Target, a PaaX-like transcriptional repressor protein with a central Cas2-like domain, from the Parcubacteria group: MKSEFIKQLVEVLSDLPVIFKQESLQRKMMRLGGYNPNKIDSALYNLNRRGIFEKRKNGLAFTKKGNVWFKKHRLNYFQEQIKLKKWDKRWRIIIFDIPKQLHNRRSYFQKKIKGFGFYALQKSVYVFPYVCEQALGIIAEQYKLNEYIDILFAFDLGTREEEVKKYYGL

Starting design, a 65-residue helical minibinder: DDEEEIANDLFHIAFYILFIKAVKSDKEEKKKYYKKMVSLIEAAGDPDFEYLYKFAEELLKELEK

The two are predicted to dock like this:
């Protein structure tokens, strides 16, 4: 699956709840310009059969299954963005205070961010230089840990900054 | 597989959304949306969508008149 294609689909389709009617004038203009608007009807039919969309009074909306599809592809897209190693001179600091009852989710989350290359400053404090906050938000949502995780920005790490810069080769 | 078919069907929905937004926009915003339509065709990289370059390019040419 092409990550740029999925990125652009996600950007455009964020307004999907406002698409509840196809206007006949716009469809006529498209047909005159050489685009067959019946392709739109076929796409809607196929997506509905797959359980991705459902009809509502004000138009179309993503089903629960459709939203799972989007979350999966949004995560893949943002994981690829992390590989770009783009640094805007701000440190991303992840602080979490996860209840003991959720220790399994905490362990999975910690394993995931360590796999991205986050540096452990303390038991519940991690740092990362590169743009990643959208991917982290999606991952936290996957483990239902959003309310226990904070992402902060800092321009320096005080006494620990040289240590962390050496780790990332910055 | 199903993921590619879902994405290809979503292309048509996204393409229509961009067109609707362009139709309702002023000249500068129309240009942005038409360019996004071209970009979406390029990102899809599907031969079945290549004929849409002509559709989107003609829209951009008419806007420049």
């Amino acid at each position: 699956m092409k990550s740029e294609f999925i990125k652009q689909l996600v950007e455009v389709l964020s307004d999907l709840p406002v698409i509840f009617k196809q206007e006949s004038l716009q469809r006529k203009m498209m047909r005159l310009g050489g685009y067959n608007p019946n392709k739109i009807d076929s796409a809607l039919y196929n997506l509905n059969r797959r359980g991705i969309f459902e009809k509502r009074k004000n138009g179309l909306a993503f089903t629960k299954k459709g939203n799972v599809w989007f979350k999966k592809h949004r995560l893949n897209y943002f994981q690829e963005q992390i590989k770009l190693k783009k640094w805007d001179k701000r440190w991303r600091i992840i602080i979490f205070d996860i209840p003991k009852q959720l220790h399994n989710r905490r362990s999975y989350f910690q394993k995931k961010i360590k796999g991205f290359g986050f540096y452990a400053l303390q038991k519940s404090v991690y740092v990362f230089p590169y743009v990643c906050e959208q991917a982290l938000g999606i991952i936290a949502e996957q483990y239902k840990l959003n309310e226990y995780i904070d992402i902060l920005f800092a321009f320096d790490l005080g006494t620990r900054e040289e240590e962390v810069k050496k780790y990332y080769g910055l | 597989d199903d993921e590619e078919e879902i994405a290809n069907d979503l292309f048509h929905i996204a393409f229509y959304i961009l067109f609707i937004k362009a139709v309702k926009s002023d000249k500068e915003e129309k240009k942005k949306y038409y360019k996004k339509m071209v970009s979406l065709i390029e990102a899809a990289g599907d031969p079945d969508f290549e004929y849409l370059y002509k559709f989107a390019e003609e829209l951009l040419k008419e806007l420049e008149k």

The site was largely helical. The binder's first helix lay along a hydrophobic surface that included target F5, V12, L13, L47 and W69, with target R50 and K72 near its acidic start. Its second helix covered target F5 and Q8, and its third reached target M30, G33 and Y35.

All structures and binding effects described here were computed, not measured. Each variant was built on, and compared with, the best design so far, called the reference. Substitutions always refer to the binder.

## Variant 1: E58K

Binding-wise, the E58K variant was predicted to be improved. In the third helix, E58 had no stable contact, whereas lysine hydrogen-bonded to the backbone of target L32. Lysine can donate to a backbone carbonyl and glutamate cannot, which may explain the gain, though binder Y16 also rearranged its contacts. This variant became the reference.

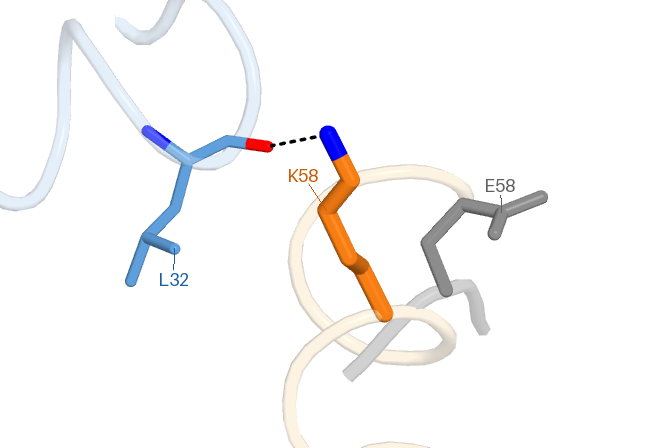
E58K beside target L32, with the old side chain gray, the new one orange and target residues blue. Only one of the repeated predictions is pictured each time, with dashes for its possible hydrogen bonds; the discussion ignores those that don't recur across predictions.

## Variant 2: I6L

Modelled binding after I6L remained comparable. In the first helix, leucine still rested against target R50 and W69 but no longer reached I52, and binder E3 lost its hydrogen bonds. Either hydrophobic isomer apparently served, and I6 was kept.

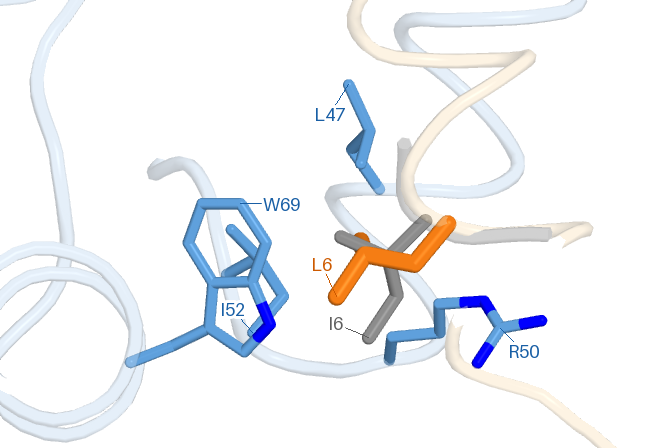
I6L with target L47, R50, I52 and W69.

## Variant 3: D2S, E4P, I17F, F19A

These first-helix substitutions reduced predicted target engagement. S2 lost the salt bridge to target R50, and P4 the contact with target M1. F17 traded target V12 and F20 for L16. Binder F19 had lain against target L25, K28 and M29, whereas alanine met only M30. Lost hydrophobic burial is a plausible cause, but no single substitution could be blamed.

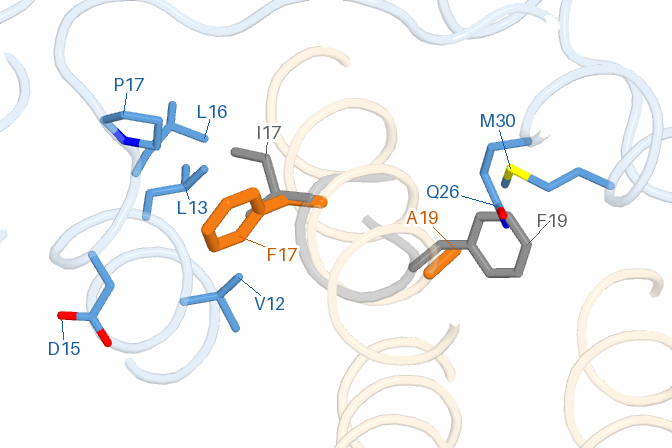
I17F and F19A near target V12, L16, P17 and M30.

## Variant 4: E3R, L10W, L40R, A43S

The computed outcome of this set was strongly negative for binding. The complex could not be modelled reliably, so the new contacts were unknown. Binder L10 had sat among target L9, L13, L47, F53 and W69, and binder L40 and A43 against target F5. Bulk or charge may have disrupted these patches, and R3 could have repelled target K72.

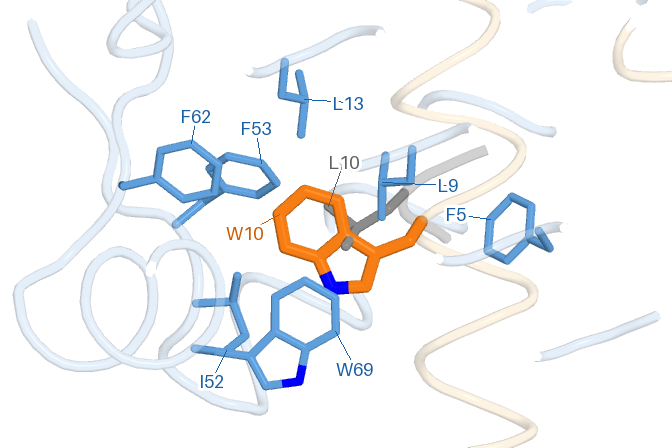
L10W among target L9, L13, F53 and W69.

## Variant 5: H12Y, K24R, L52E, E62K

This variant had higher predicted affinity than the reference. Y12 gave up histidine's hydrogen bond to target Y35 but extended its packing from target K39 to I40 and A43. In the third helix, E52 added a hydrogen bond to target Y35 while keeping leucine's packing there.

R24 and K62 replaced residues with little or no contact and hydrogen-bonded to the backbones of target V18 and L32, respectively. Long basic side chains suit exposed carbonyls, although the credit could not be divided. All four substitutions entered the new reference.

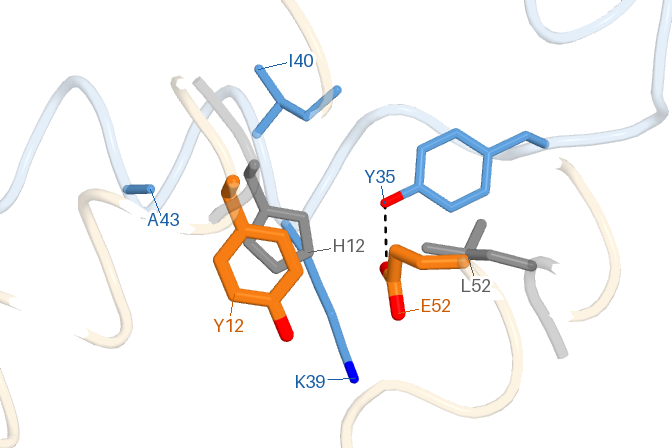
H12Y and L52E with target Y35, K39, I40 and A43.

## Variant 6: F19W

F19W was predicted to disfavor binding. Phenylalanine had nestled against target K28, M29 and L32. Tryptophan kept M29, shifted toward M30 and hydrogen-bonded to the backbone of target Q26. The larger ring probably fitted less well, and the new bond did not compensate.

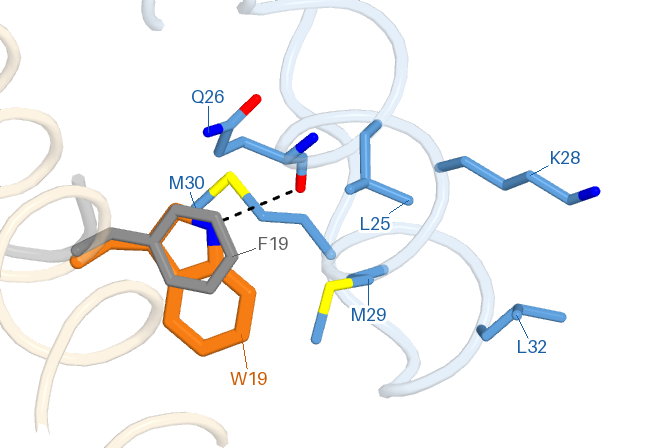
F19W with target Q26, K28, M29, M30 and L32.

## Variant 7: E3L, F19Y, S39L, E52Q

In predicted binding, this variant was severely impaired. L3 replaced polar bonds to target W69, K72 and H73 with packing against target I6, W69 and H73. Y19 left phenylalanine's contacts for target M30, while L39 and Q52 lost the hydrogen bonds to target Q8 and Y35, respectively. The damage may have been cumulative.

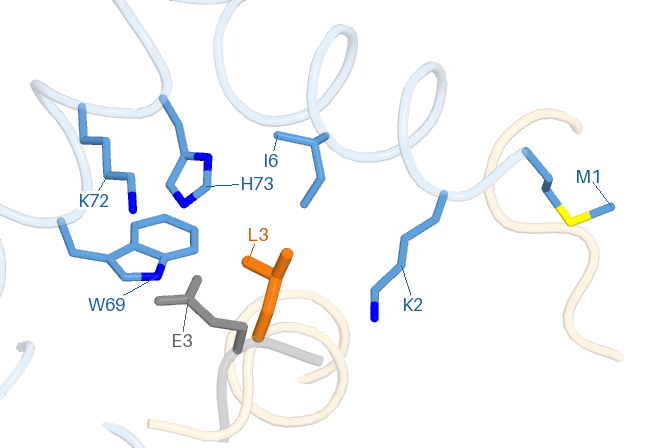
E3L near target I6, W69, K72 and H73.

## Variant 8: L59D

Computed binding deteriorated after L59D. Leucine in the third helix had leaned on target L32, and aspartate made no lasting contact. A short, charged side chain was presumably a poor partner for that nonpolar residue.

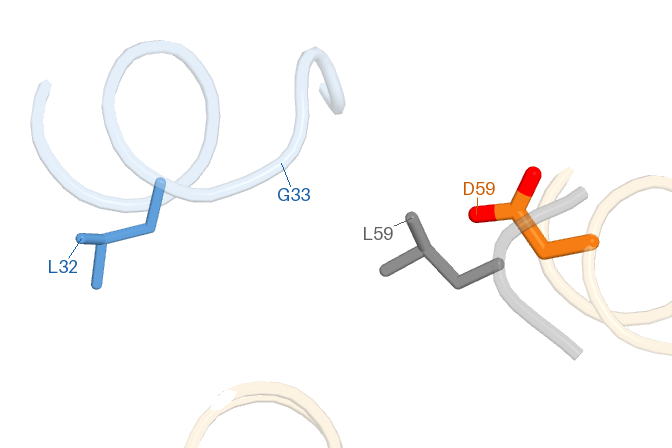
L59D beside target L32 and G33.

## Variant 9: F19H

F19H sharply reduced predicted target engagement. Histidine retained target L32 and hydrogen-bonded to target Y35, but lost K28 and M29. With both a larger and a smaller, more polar ring scoring worse, phenylalanine's shape and hydrophobicity both seemed to matter.

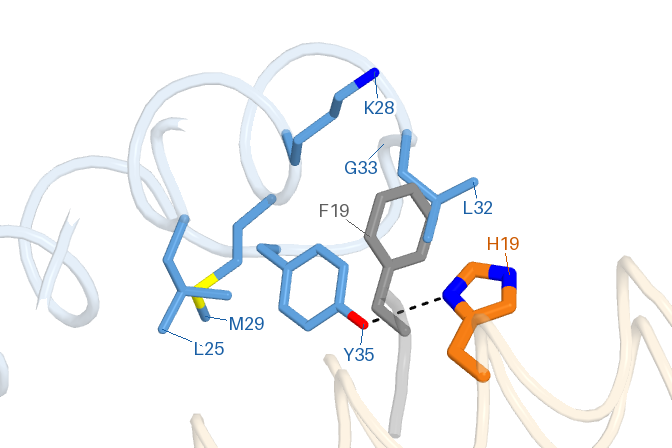
F19H with target K28, M29, L32 and Y35.

## Variant 10: E3K, Y12H, K21R, A43S

Against the reference, the computed outcome was negative for binding. K3 lost glutamate's polar bonds and only grazed target M1 and W69. H12 lacked tyrosine's contact with target I40. R21 lost the salt bridge to target D15 but bonded to the backbones of target V12 and D15, while S43 packed as alanine had. Any of the losses could have contributed.

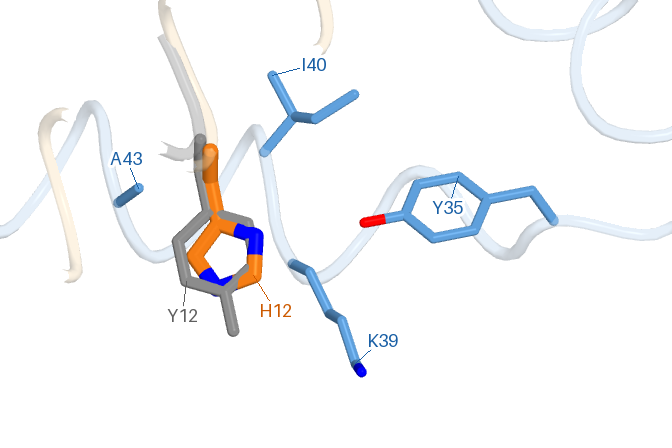
Y12H with target Y35, K39, I40 and A43.

## Variant 11: N8A, A14V, L18M, E52D

Predicted affinity was much lower for this variant. A8 lost only a marginal contact with target F5, and M18 stayed on target V12. V14 added target L9 and L13 to alanine's contact with V12. D52 kept its hold on target Y35 and gained a salt bridge to target K39. These contacts did not explain the drop, though valine may have crowded a tight spot.

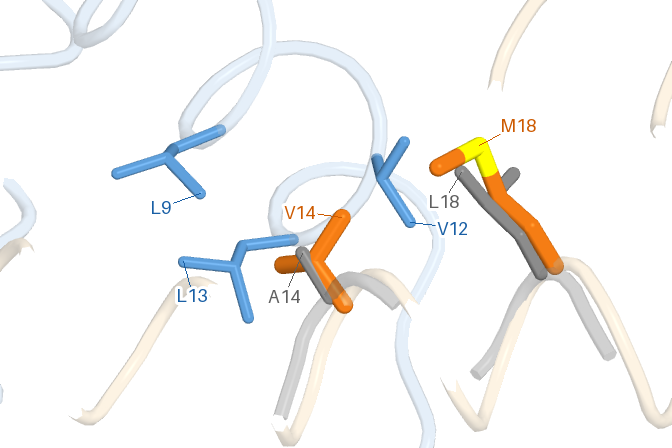
A14V and L18M against target L9, V12 and L13.

## Variant 12: F15N

F15N was predicted to strongly disfavor binding. This first-helix ring had packed against target M29 and Y35, whereas asparagine offered only a hydrogen bond to Y35. Neighbouring binder Y16 also lost contacts, suggesting that the ring supported a wider hydrophobic cluster.

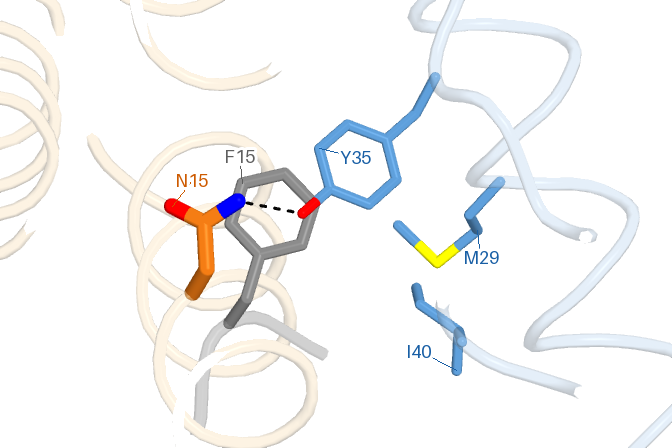
F15N with target M29, Y35 and I40.

## Variant 13: I6N

The I6N variant was impaired in modelled binding. Asparagine still met target I52 and W69 but hydrogen-bonded to target R50 instead of packing against it. Since leucine had been tolerated, the position appeared to prefer a nonpolar side chain.

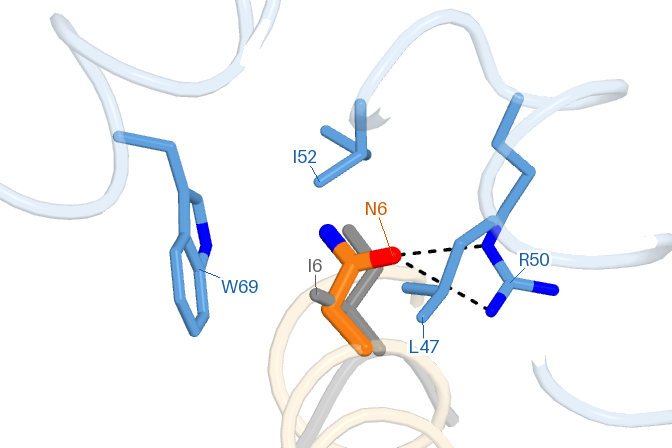
I6N with target L47, R50, I52 and W69.

## Variant 14: E3Q

Predicted binding after E3Q remained comparable. Glutamine kept the hydrogen bonds to target W69 and H73 and lost the salt bridge to target K72, so the charge seemed dispensable. The reference retained E3.

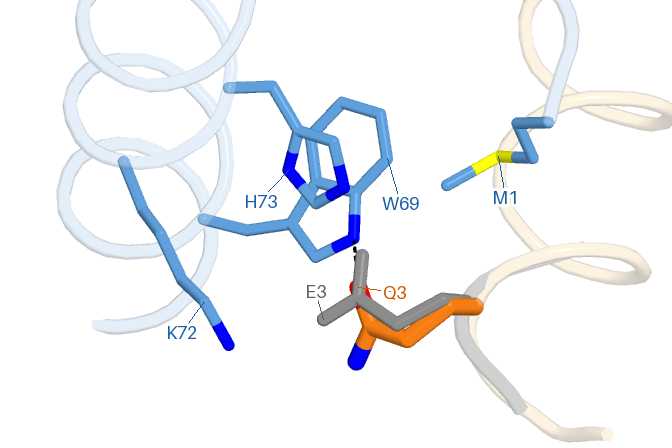
E3Q with target W69, K72 and H73.

## Variant 15: Y51L

Y51L left computed target engagement about the same. Both side chains merely brushed target Y35 from the third helix, so there was probably little to gain or lose. Y51 stayed.

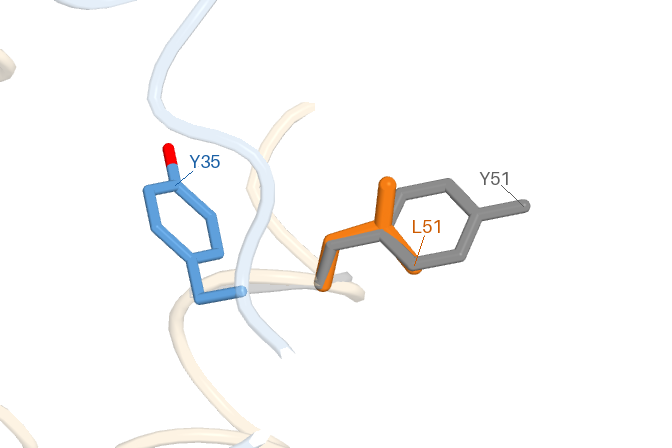
Y51L beside target Y35.

## Variant 16: Y12W

The computed effect of Y12W on binding was strongly negative. Tryptophan met the same target residues as tyrosine, K39, I40 and A43, so its own contacts did not explain the result. Binder Y16, I20 and D48 lost contacts, hinting that the bulkier ring displaced the binder.

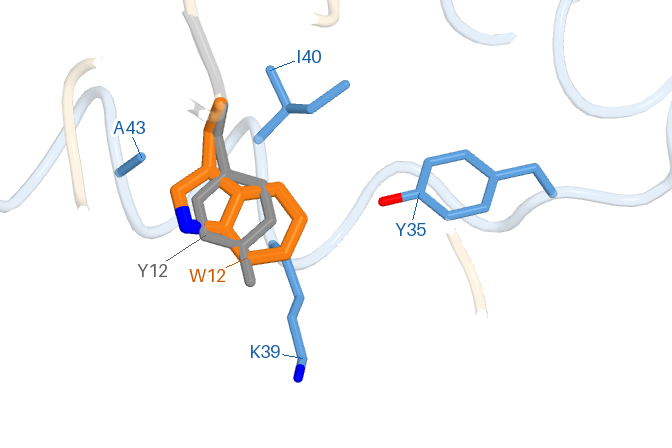
Y12W with target Y35, K39, I40 and A43.

## Variant 17: D2H, A44P, E52W, F55I

This variant had far lower predicted affinity. H2 lost the salt bridge to target R50, and P44 the contact with target F5. W52 no longer held target Y35, and I55 lost phenylalanine's packing on target M29, G33 and Y35. Stripping the third helix's contacts was probably costly, but the effects could not be separated.

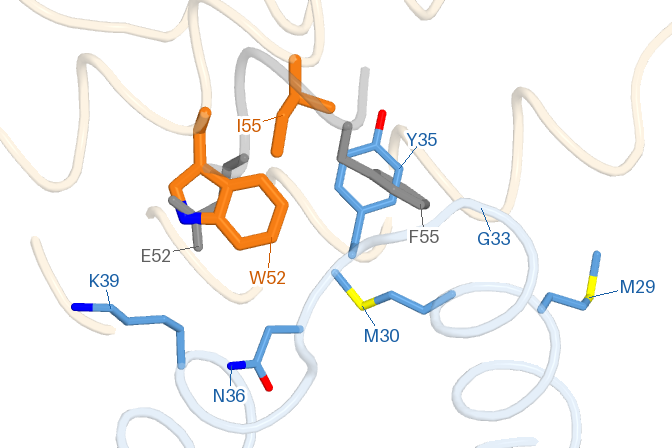
E52W and F55I near target M29, G33, Y35 and K39.

## The final design

Variant 5 was the best overall, carrying H12Y, K24R, L52E, E58K and E62K. Its interface was modelled confidently, and its predicted binding was far better than that of the starting design.

Final sequence: DDEEEIANDLFYIAFYILFIKAVRSDKEEKKKYYKKMVSLIEAAGDPDFEYEYKFAEKLLKKLEK

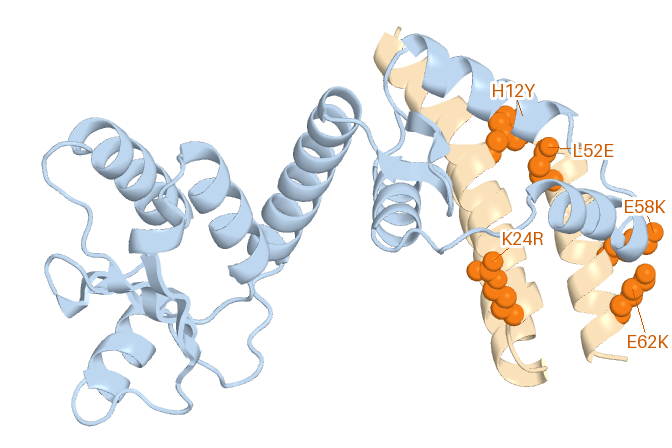
The final complex, with the target pale blue, the binder pale orange and side chains that differ from the start as orange spheres.

The predictions favored a closely fitted, largely nonpolar first helix. Binder positions 15 and 19 did best with phenylalanine around target M29, position 12 with tyrosine against target K39, I40 and A43, and position 6 with isoleucine or leucine by target W69. In the third helix, position 59 preferred leucine to aspartate against target L32. Binder L10, L40 and F55 also made hydrophobic contacts but were changed only in combinations.

At the edges, the predictions favored lysine at binder position 58, near the backbone of target L32, and accepted glutamate or glutamine at position 3. R24, E52 and K62 supplied further hydrogen bonds, with support only as part of a group. The changes to avoid were tryptophan at 12 or 19 and polar replacements at 6, 15, 19 or 59, even where they offered a new hydrogen bond.